# Shaping a minibinder against a DUF4136 protein

A phenylalanine stands out from a strand of the target, offering its ring as a packing surface among largely polar neighbours. The target is a DUF4136 domain-containing protein from a Cyclobacteriaceae bacterium, and its partner is a 71-residue minibinder. Every structure and binding outcome here is a prediction, with no experimental measurement behind it.

Target sequence: MNYKYPLADEKLRSLLMLCLATLLFSCMSQTPHYNYADGNANQYFVTAFSLQYVPVKPEESSTGMYSGGEPAEIQLTQKQFNDLRQLFEKAISATSSHITDRVKMSGQVTRTTTSDTVMIILQPNAPEQIALESALKGLLGK

Starting binder: DDDDKDLVIIVDMLNKDGSFFPKPAVARIKNEDAVEDFAKKFKKKNPDAKGKLRVFILDKNGKYKKITFDL

Computed backbone of the complex, before any changes:
């Protein structure tokens, strides 16, 4: 009997496909992750694959009445992520728009890599804040 | 800190009067157990803080978990 069982060949092919998928995830996981917190502390989490919106709920608000709306998550195309990355990196590099304190209406930007974390605060109505918020809300249909 | 850090925390707080805590925090931590110690130190440094302290814990893939402390 010089015939191998098809199941063993399928498991090898399945393992190779899993290894390829793991390699793709590993390469993409080295891409920076971003976070933006708006002037009401609603959070946006951005990876190469997704944008998550995590709003302030009324029970978390100072008055008990504010709502940032509903949570949302979308998948990002490569172009959508690259466009967002460009806006995030512009905000991080725009030192003239940075302030030290989290004042009303300010925005907070965080970039996380495997080895480093950078945090900056954008002054209210900075062009970089406006552009970033417009893009994030546009992707979520807000 | 260590190259083996697996988690990033992003911390914010809305005070009961609606103001922000003026210095938000971002840090790298080894495990979730450090979050409770962070919250205790935050309260000690800010004894008049009243409201919700929210800690977003990120894994290496950017997935988050939220832990909230009442201050």
């Amino acid at each position: 009997m010089n015939y191998k069982y098809p199941l063993a060949d399928e498991k090898l092919r399945s393992l190779l496909m899993l290894c390829l998928a793991t390699l793709l995830f590993s390469c993409m996981s080295q891409t920076p992750h971003y976070n933006y917190a708006d002037g009401n502390a609603n959070q946006y989490f951005v990876t190469a694959f997704s944008l998550q919106y995590v709003p302030v709920k009324p029970e978390e608000s100072s008055t008990g009445m504010y709502s940032g709306g509903e949570p949302a998550e979308i998948q990002l195309t490569q172009k959508q992520f690259n466009d967002l990355r460009q806006l995030f990196e512009k905000a991080i590099s725009a030192t003239s728009s940075h302030i030290t304190d989290r004042v009303k209406m300010s925005g907070q930007v965080t970039r996380t890599t495997t080895s480093d974390t950078v945090m900056i605060i954008l002054q209210p109505n900075a062009p970089e804040q406006i552009a970033l918020e417009s893009a994030l809300k546009g992707l979520l249909g807000k | 800190d260590d190259d083996d850090k697996d988690l990033v925390i992003i911390v914010d707080m809305l005070n009961k009067d609606g103001s922000f805590f003026p210095k938000p925090a971002v840090a790298r931590i080894k495990n979730e157990d450090a979050v409770e110690d962070f919250a205790k130190k935050f309260k000690k440094k800010n004894p008049d803080a009243k409201g919700k302290l929210r800690v977003f814990i990120l894994d290496k893939n950017g997935k988050y978990k939220k832990i909230t402390f009442d201050l």

That phenylalanine, Phe45, meets binder strands 3 and 4, which also reach the target's Glu60. The binder loop between strands 1 and 2 lies against target Asp101 and Arg102. Each trial changes the baseline, the best binder so far.

## The binder's sheet and the loop beside it

Trial 1 makes F56Y in strand 3, where Phe56 rests on target Gln43 and Phe45. The predicted affinity class is unaltered, so the baseline stays. Tyrosine keeps the same partners, suggesting that the ring does the work and the hydroxyl adds little.

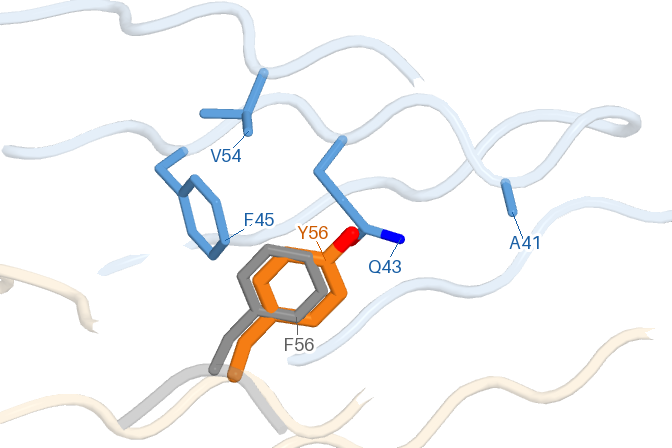
F56Y beside target Gln43 and Phe45, with the old side chain gray, the new one orange and target residues blue. Throughout, dashed lines are the polar contacts of just the one model drawn; some don't hold up in repeat predictions, and the text doesn't count them.

Trial 2 combines R28E, R54W and L58V. Binder Arg28 hydrogen-bonds along the target's Thr113 to Thr117 stretch, Arg54 engages target Glu60 and the Ala41 backbone, and Leu58 leans on target Phe45. The variant shows no predicted gain or loss and is set aside. Glu28 and Val58 hardly reach the target, but Trp54 lies against its Ala41, Val56 and Glu60, perhaps compensating for the lost bonds.

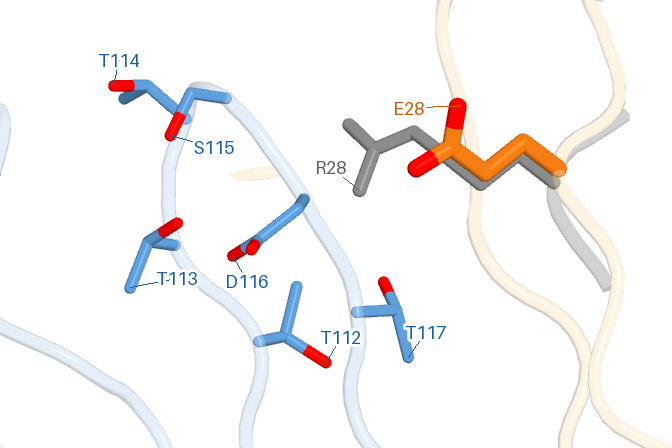
R28E beside the target stretch from Thr112 to Thr117.

Trial 3 makes N15H, K16F and P24G. Binder Asn15 and Lys16 graze target Ser62, while Pro24 nestles among target Arg102, Gln108, Met119 and Ile121. Honestly, the mutant looks like a wash in the prediction, and the baseline stands. Glycine gives up the packing and binder Lys23 loses its salt bridge to target Asp101. New contacts from Phe16 to target Ser61, Ser62 and Tyr66 may offset this.

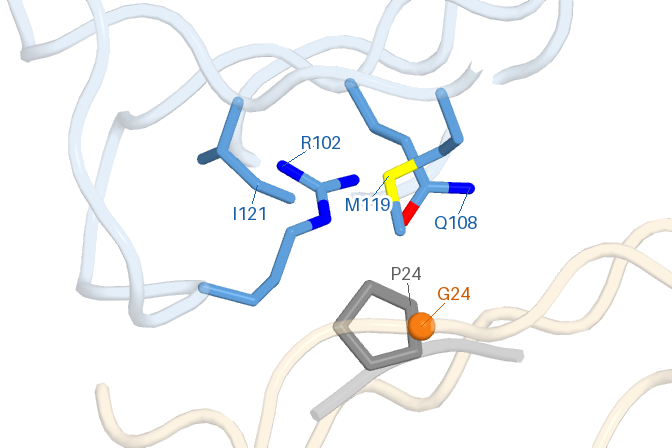
P24G among target Arg102, Gln108, Met119 and Ile121.

## Strand 4 of the binder

Trial 4 brings D17L, G62P and K66I. Binder Asp17 skims target Ser62, the Gly62 backbone hydrogen-bonds to target His33, and Lys66 forms a salt bridge with target Glu60. The changes leave a weaker predicted binder and are dropped. Leu17 and Pro62 find no lasting partner, and Ile66 only brushes target Val54. Losing the polar links is a plausible cost, though no single change can be blamed.

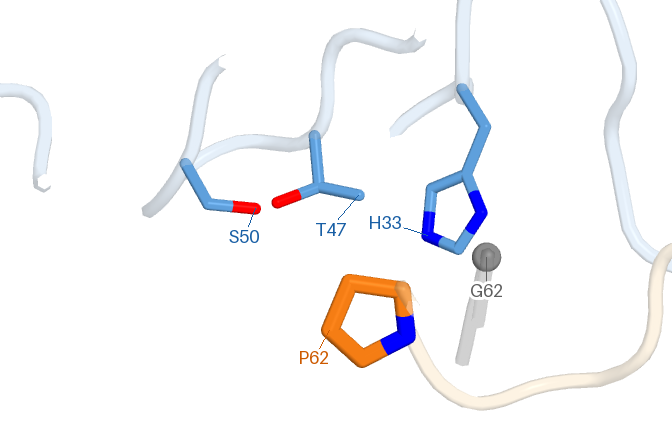
G62P near target His33, Thr47 and Ser50.

Trial 5 makes Y64P, replacing a tyrosine that lies across target Phe45, Gln52 and Val54. One would expect this variant to bind more tightly than the baseline, which it now replaces. Pro64 keeps target Phe45 and Gln52 and gains nothing, so contacts do not explain the result. Proline restricts backbone motion and might steady this part of the binder.

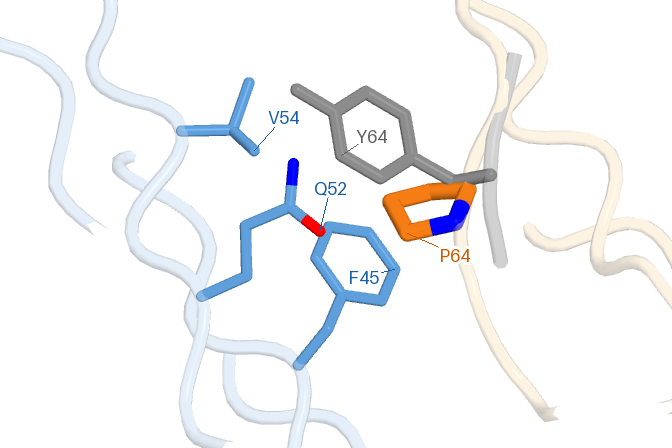
Y64P against target Phe45, Gln52 and Val54.

## Across the binder's strands and loops

Trial 6 combines M13L, F20L, V26A and K41E. Binder Met13 and Lys41 have no lasting target contact. Phe20 spreads over target Gly39 to Ala41, Arg102 and Lys104, and Val26 sits on target Thr110, Thr117 and Met119. The variant is a keeper, predicted to bind better, and becomes the baseline. Yet Leu20 retains only target Arg102, and Ala26 scarcely reaches its neighbours. The benefit may lie in overall fit or within the binder's fold, since no added contact accounts for it.

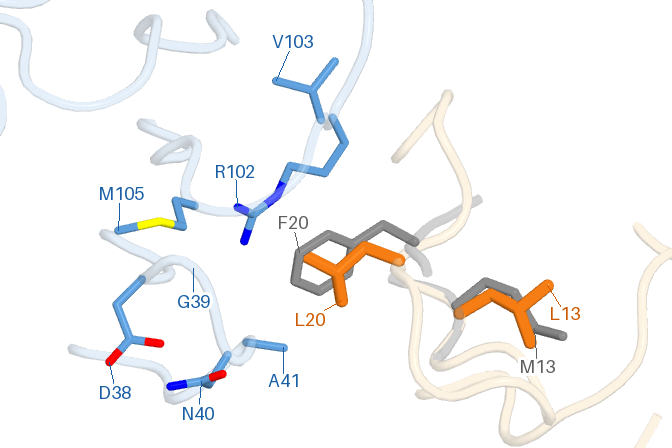
F20L and M13L, with target Gly39, Asn40, Ala41 and Arg102.

Trial 7 makes L14I, A26S, F56N and L58P. Binder Leu14 rests on target Val56 and Glu60, Ala26 lies loosely by target Met119, and Phe56 and Leu58 cover target Phe45. Honestly, the modelled mutant looks like a long step backward. It cannot be placed reliably, so its contacts are unknown. Removing the aromatic ring and putting proline inside strand 3 could damage both interface and sheet.

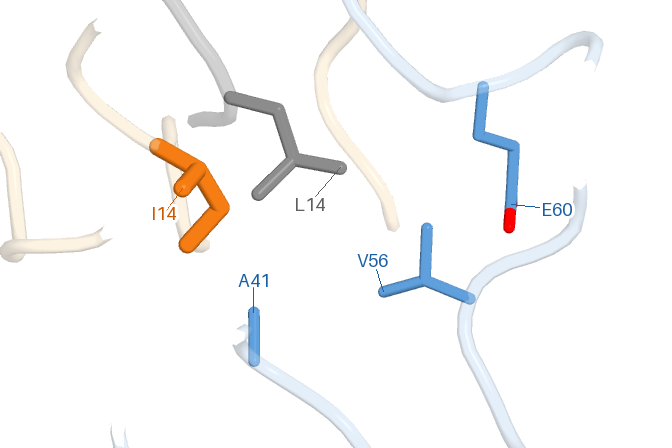
L14I near target Ala41, Val56 and Glu60, with the variant laid onto the earlier design's pose.

Trial 8 tries D17W, K23L, K52V and F56Q. Binder Asp17 grazes target Ser62, and Lys23 bonds to target Asp101 and the Thr100 backbone. In strand 3, Lys52 touches target Glu60, and Phe56 target Gln43 and Phe45. The changes leave a far weaker predicted binder, again without a trustworthy placement. Like trial 7, this one is discarded, and their shared loss of the Phe56 ring is a reasonable suspect.

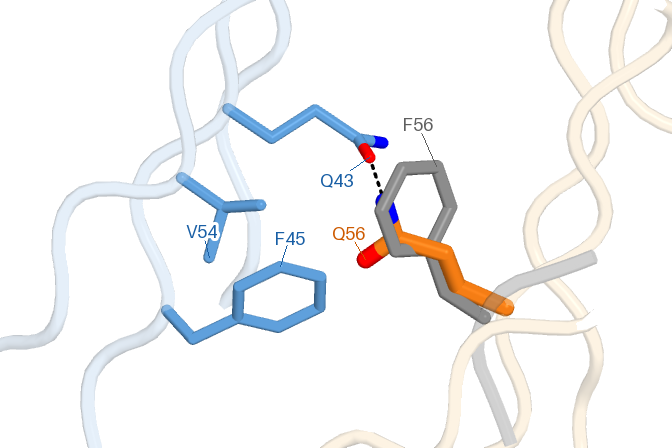
F56Q beside target Gln43, Phe45 and Val54.

Trial 9 makes N15L, A25V and N61D at the fringe. Asn15 lightly touches target Ser62, Ala25 target Met119, and Asn61 target His33 and Thr47. One would expect tighter binding from this variant, and it becomes the baseline. The new side chains remain peripheral, but binder Leu20, Ala26 and Arg54 gain packing against target Ala41, Met119 and Glu60, respectively. The effect seems indirect, perhaps helped by valine's preference for strands.

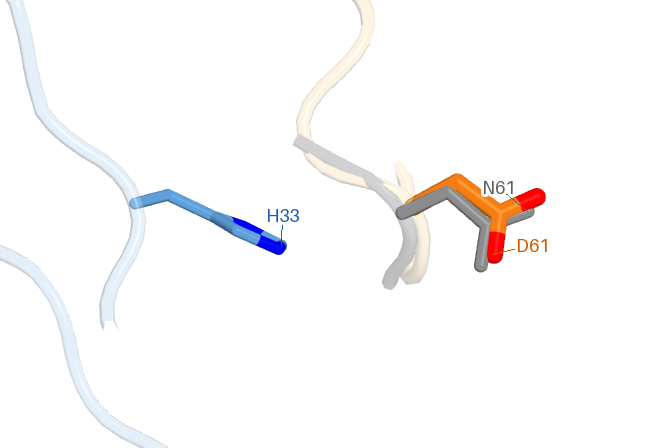
N61D near target His33.

## Around the target's Ala41 and Glu60

Trial 10 combines D12I, L14K, K16H and K23R. Binder Asp12 hydrogen-bonds to target Gln43, Leu14 meets target Val56 and Glu60, Lys16 skims target Ser62, and Lys23 pairs with target Asp101. Predicted affinity is severely compromised, so the baseline stays. Ile12 and Lys14 turn to target Ala37 and Asn40, His16 stays marginal, and Arg23 loses the salt bridge despite keeping its charge. Reversing the polar and nonpolar pattern of strand 1 may disturb its seating.

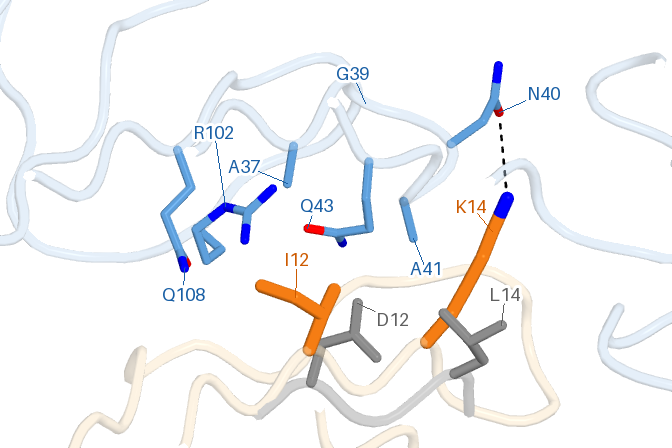
L14K and D12I, with target Ala37, Asn40 and Gln43.

Trial 11 isolates R54Q. The arginine hydrogen-bonds to the target's Ala41 backbone and lies along its Glu60, forming a salt bridge. This variant is one to drop, with much worse computed binding. Gln54 makes only glancing contact, and binder Leu14 loses target Glu60 too. Since tryptophan is tolerated here in trial 2, albeit with other changes, the likely problem is lost reach and packing as much as lost charge.

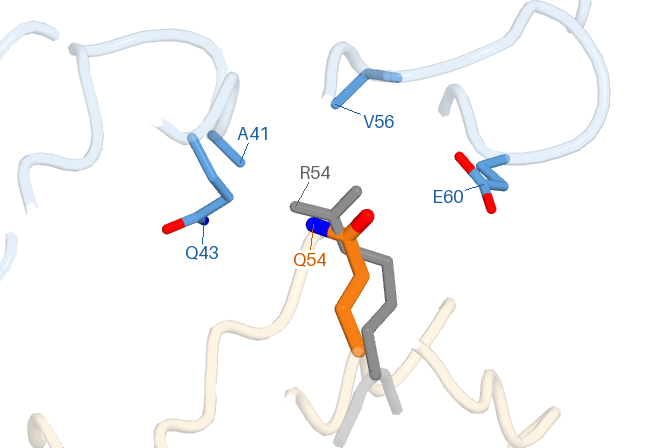
R54Q among target Ala41, Gln43, Val56 and Glu60.

## The target's Asp101 loop and the surrounding surface

Trial 12 makes K23L, L58E, D61S and K63I. Binder Lys23 and Lys63 pair with target Asp101 and Glu73, Leu58 rests on target Phe45, and Asp61 grazes target His33 and Thr47. Honestly, the prediction looks like a large step backward, and nothing is kept. Glu58 shifts to target His33, while the other new residues make no stable contact. Removing salt bridges while placing a charge beside a nonpolar ring probably compounds the damage.

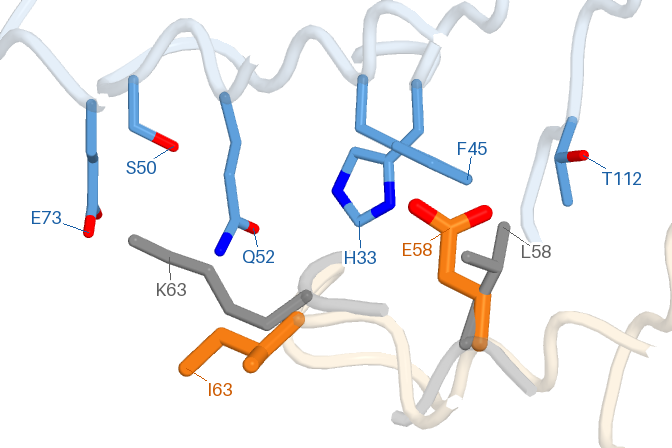
L58E and K63I, with target His33, Phe45 and Glu73.

Trial 13 makes P22E alone. This loop proline leans on target Asp101 and shares a backbone hydrogen bond with target Arg102. The change leaves a much weaker binder in the model and is rejected. Both contacts survive, but Glu22 puts a negative charge close to that of Asp101. Repulsion is the likely cause, possibly with some loss of loop rigidity.

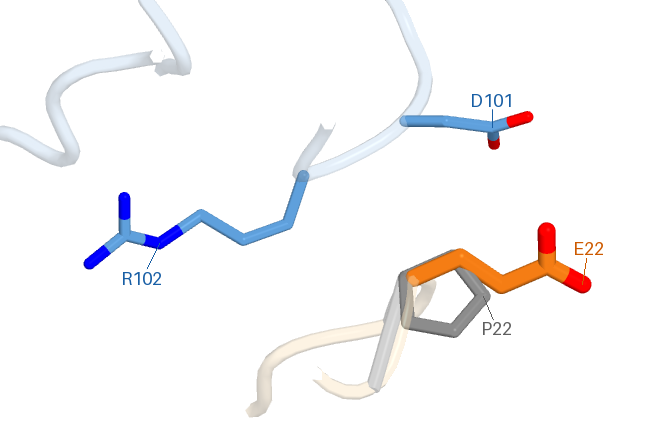
P22E beside target Asp101 and Arg102.

Trial 14 combines L14N, K16Y, P22M and R28Y. Binder Leu14 contacts target Val56 and Glu60, Lys16 brushes target Ser62, Pro22 meets target Asp101 and Arg102, and Arg28 bonds to the target backbone at Thr113 and Thr114. One would expect far weaker binding than from the baseline, which stays. Asn14 and Tyr28 find new hydrogen bonds, and Tyr16 reaches target Thr63. These apparently cannot repay the original packing lost at binder positions 14, 20 and 22.

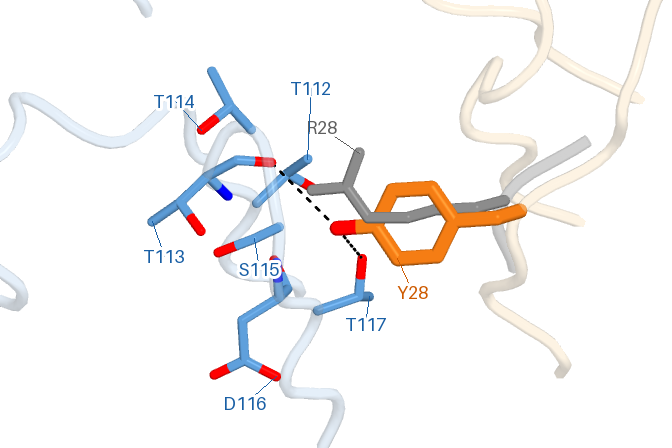
R28Y along the target stretch from Thr112 to Thr117.

## The target's strands and their margins

Trial 15 makes I10V, F21S, K52L and F56M. Binder Ile10 sits on target Asn35 and Thr110, Phe21 skims target Arg102, Lys52 meets target Glu60, and Phe56 covers target Gln43 and Phe45. Computed affinity is badly compromised, and the set is discarded. No dependable complex emerges. Flexible methionine may be a poor substitute for a flat ring, although the other changes could contribute.

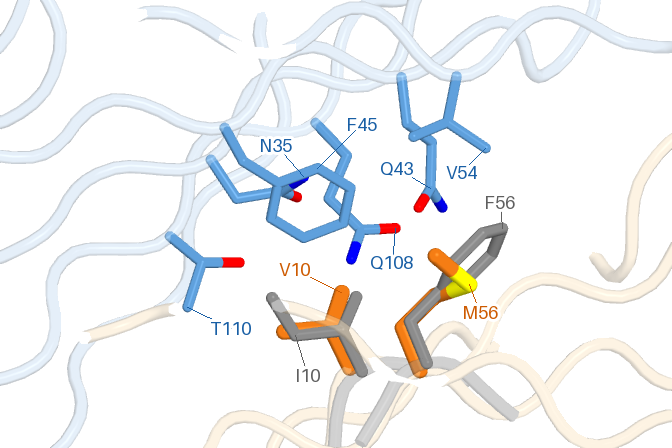
I10V and F56M, with target Asn35, Gln43, Phe45 and Thr110.

Trial 16 brings D17Y, V25W and T68K, at positions that only graze target Ser62, Met119 and Glu60, respectively. The variant is one to drop, predicted to bind far worse. Tyr17 gains a backbone hydrogen bond to target Ser62 as binder Gly18 loses its own. Lys68 meets target Glu60 as binder Leu14 loses its packing, and Trp25 adds little. The larger side chains may be displacing useful contacts.

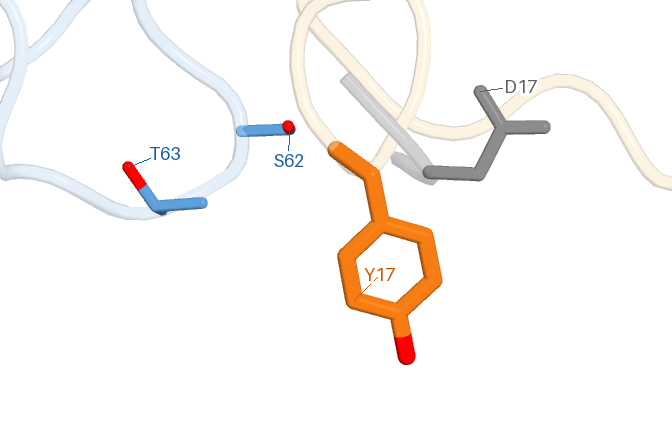
D17Y near target Ser62 and Thr63.

Trial 17 makes P24D, A26I and K60M. Binder Pro24 sits among target Arg102, Gln108, Met119 and Ile121, Ala26 touches target Met119, and Lys60 brushes target His33. Honestly, the modelled mutant looks like a major step backward and is not kept. Asp24 forms a salt bridge with target Arg102, Ile26 spans target Thr110, Thr117 and Met119, and Met60 stays peripheral. However, binder Gly18, Leu20 and Pro22 lose contacts, suggesting that the added charge or bulk unseats the loop.

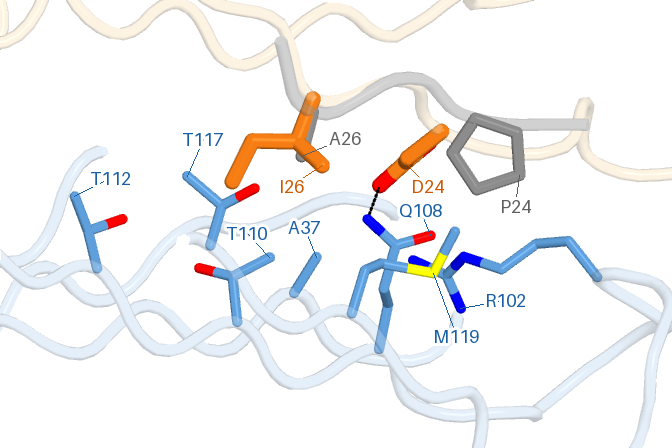
P24D and A26I, with target Arg102, Gln108, Thr110 and Met119.

## The interface as a whole

The best design is the baseline from trial 9, carrying M13L, N15L, F20L, A25V, V26A, K41E, N61D and Y64P. It is predicted to bind far better than the starting binder, through a confidently modelled interface.

Final binder: DDDDKDLVIIVDLLLKDGSLFPKPVAARIKNEDAVEDFAKEFKKKNPDAKGKLRVFILDKDGKPKKITFDL

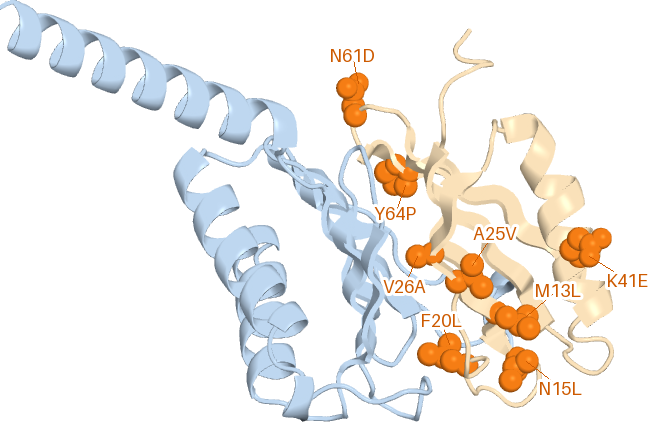
The final complex, with the target pale blue, the binder pale orange and side chains that differ from the start as orange spheres.

The predictions favor nonpolar cover for target Phe45: an aromatic ring at binder position 56, an aliphatic residue at 58 and proline at 64. Near target Ala41 and Glu60, they favor a long or bulky side chain at binder position 54, such as arginine, with leucine at 14. Against target Asp101 and Arg102, they favor the binder's Pro22. Support for its Asp12, Leu20, Lys23 and small Ala26 comes only from combined changes, while its Arg28 and Pro24 appear replaceable in some settings.

The clearest things to avoid, each tested alone, are glutamate at binder position 22 and glutamine at 54. The combined changes also argue against removing the ring at 56, putting glutamate or proline at 58, and adding contacts at the expense of those the binder already makes.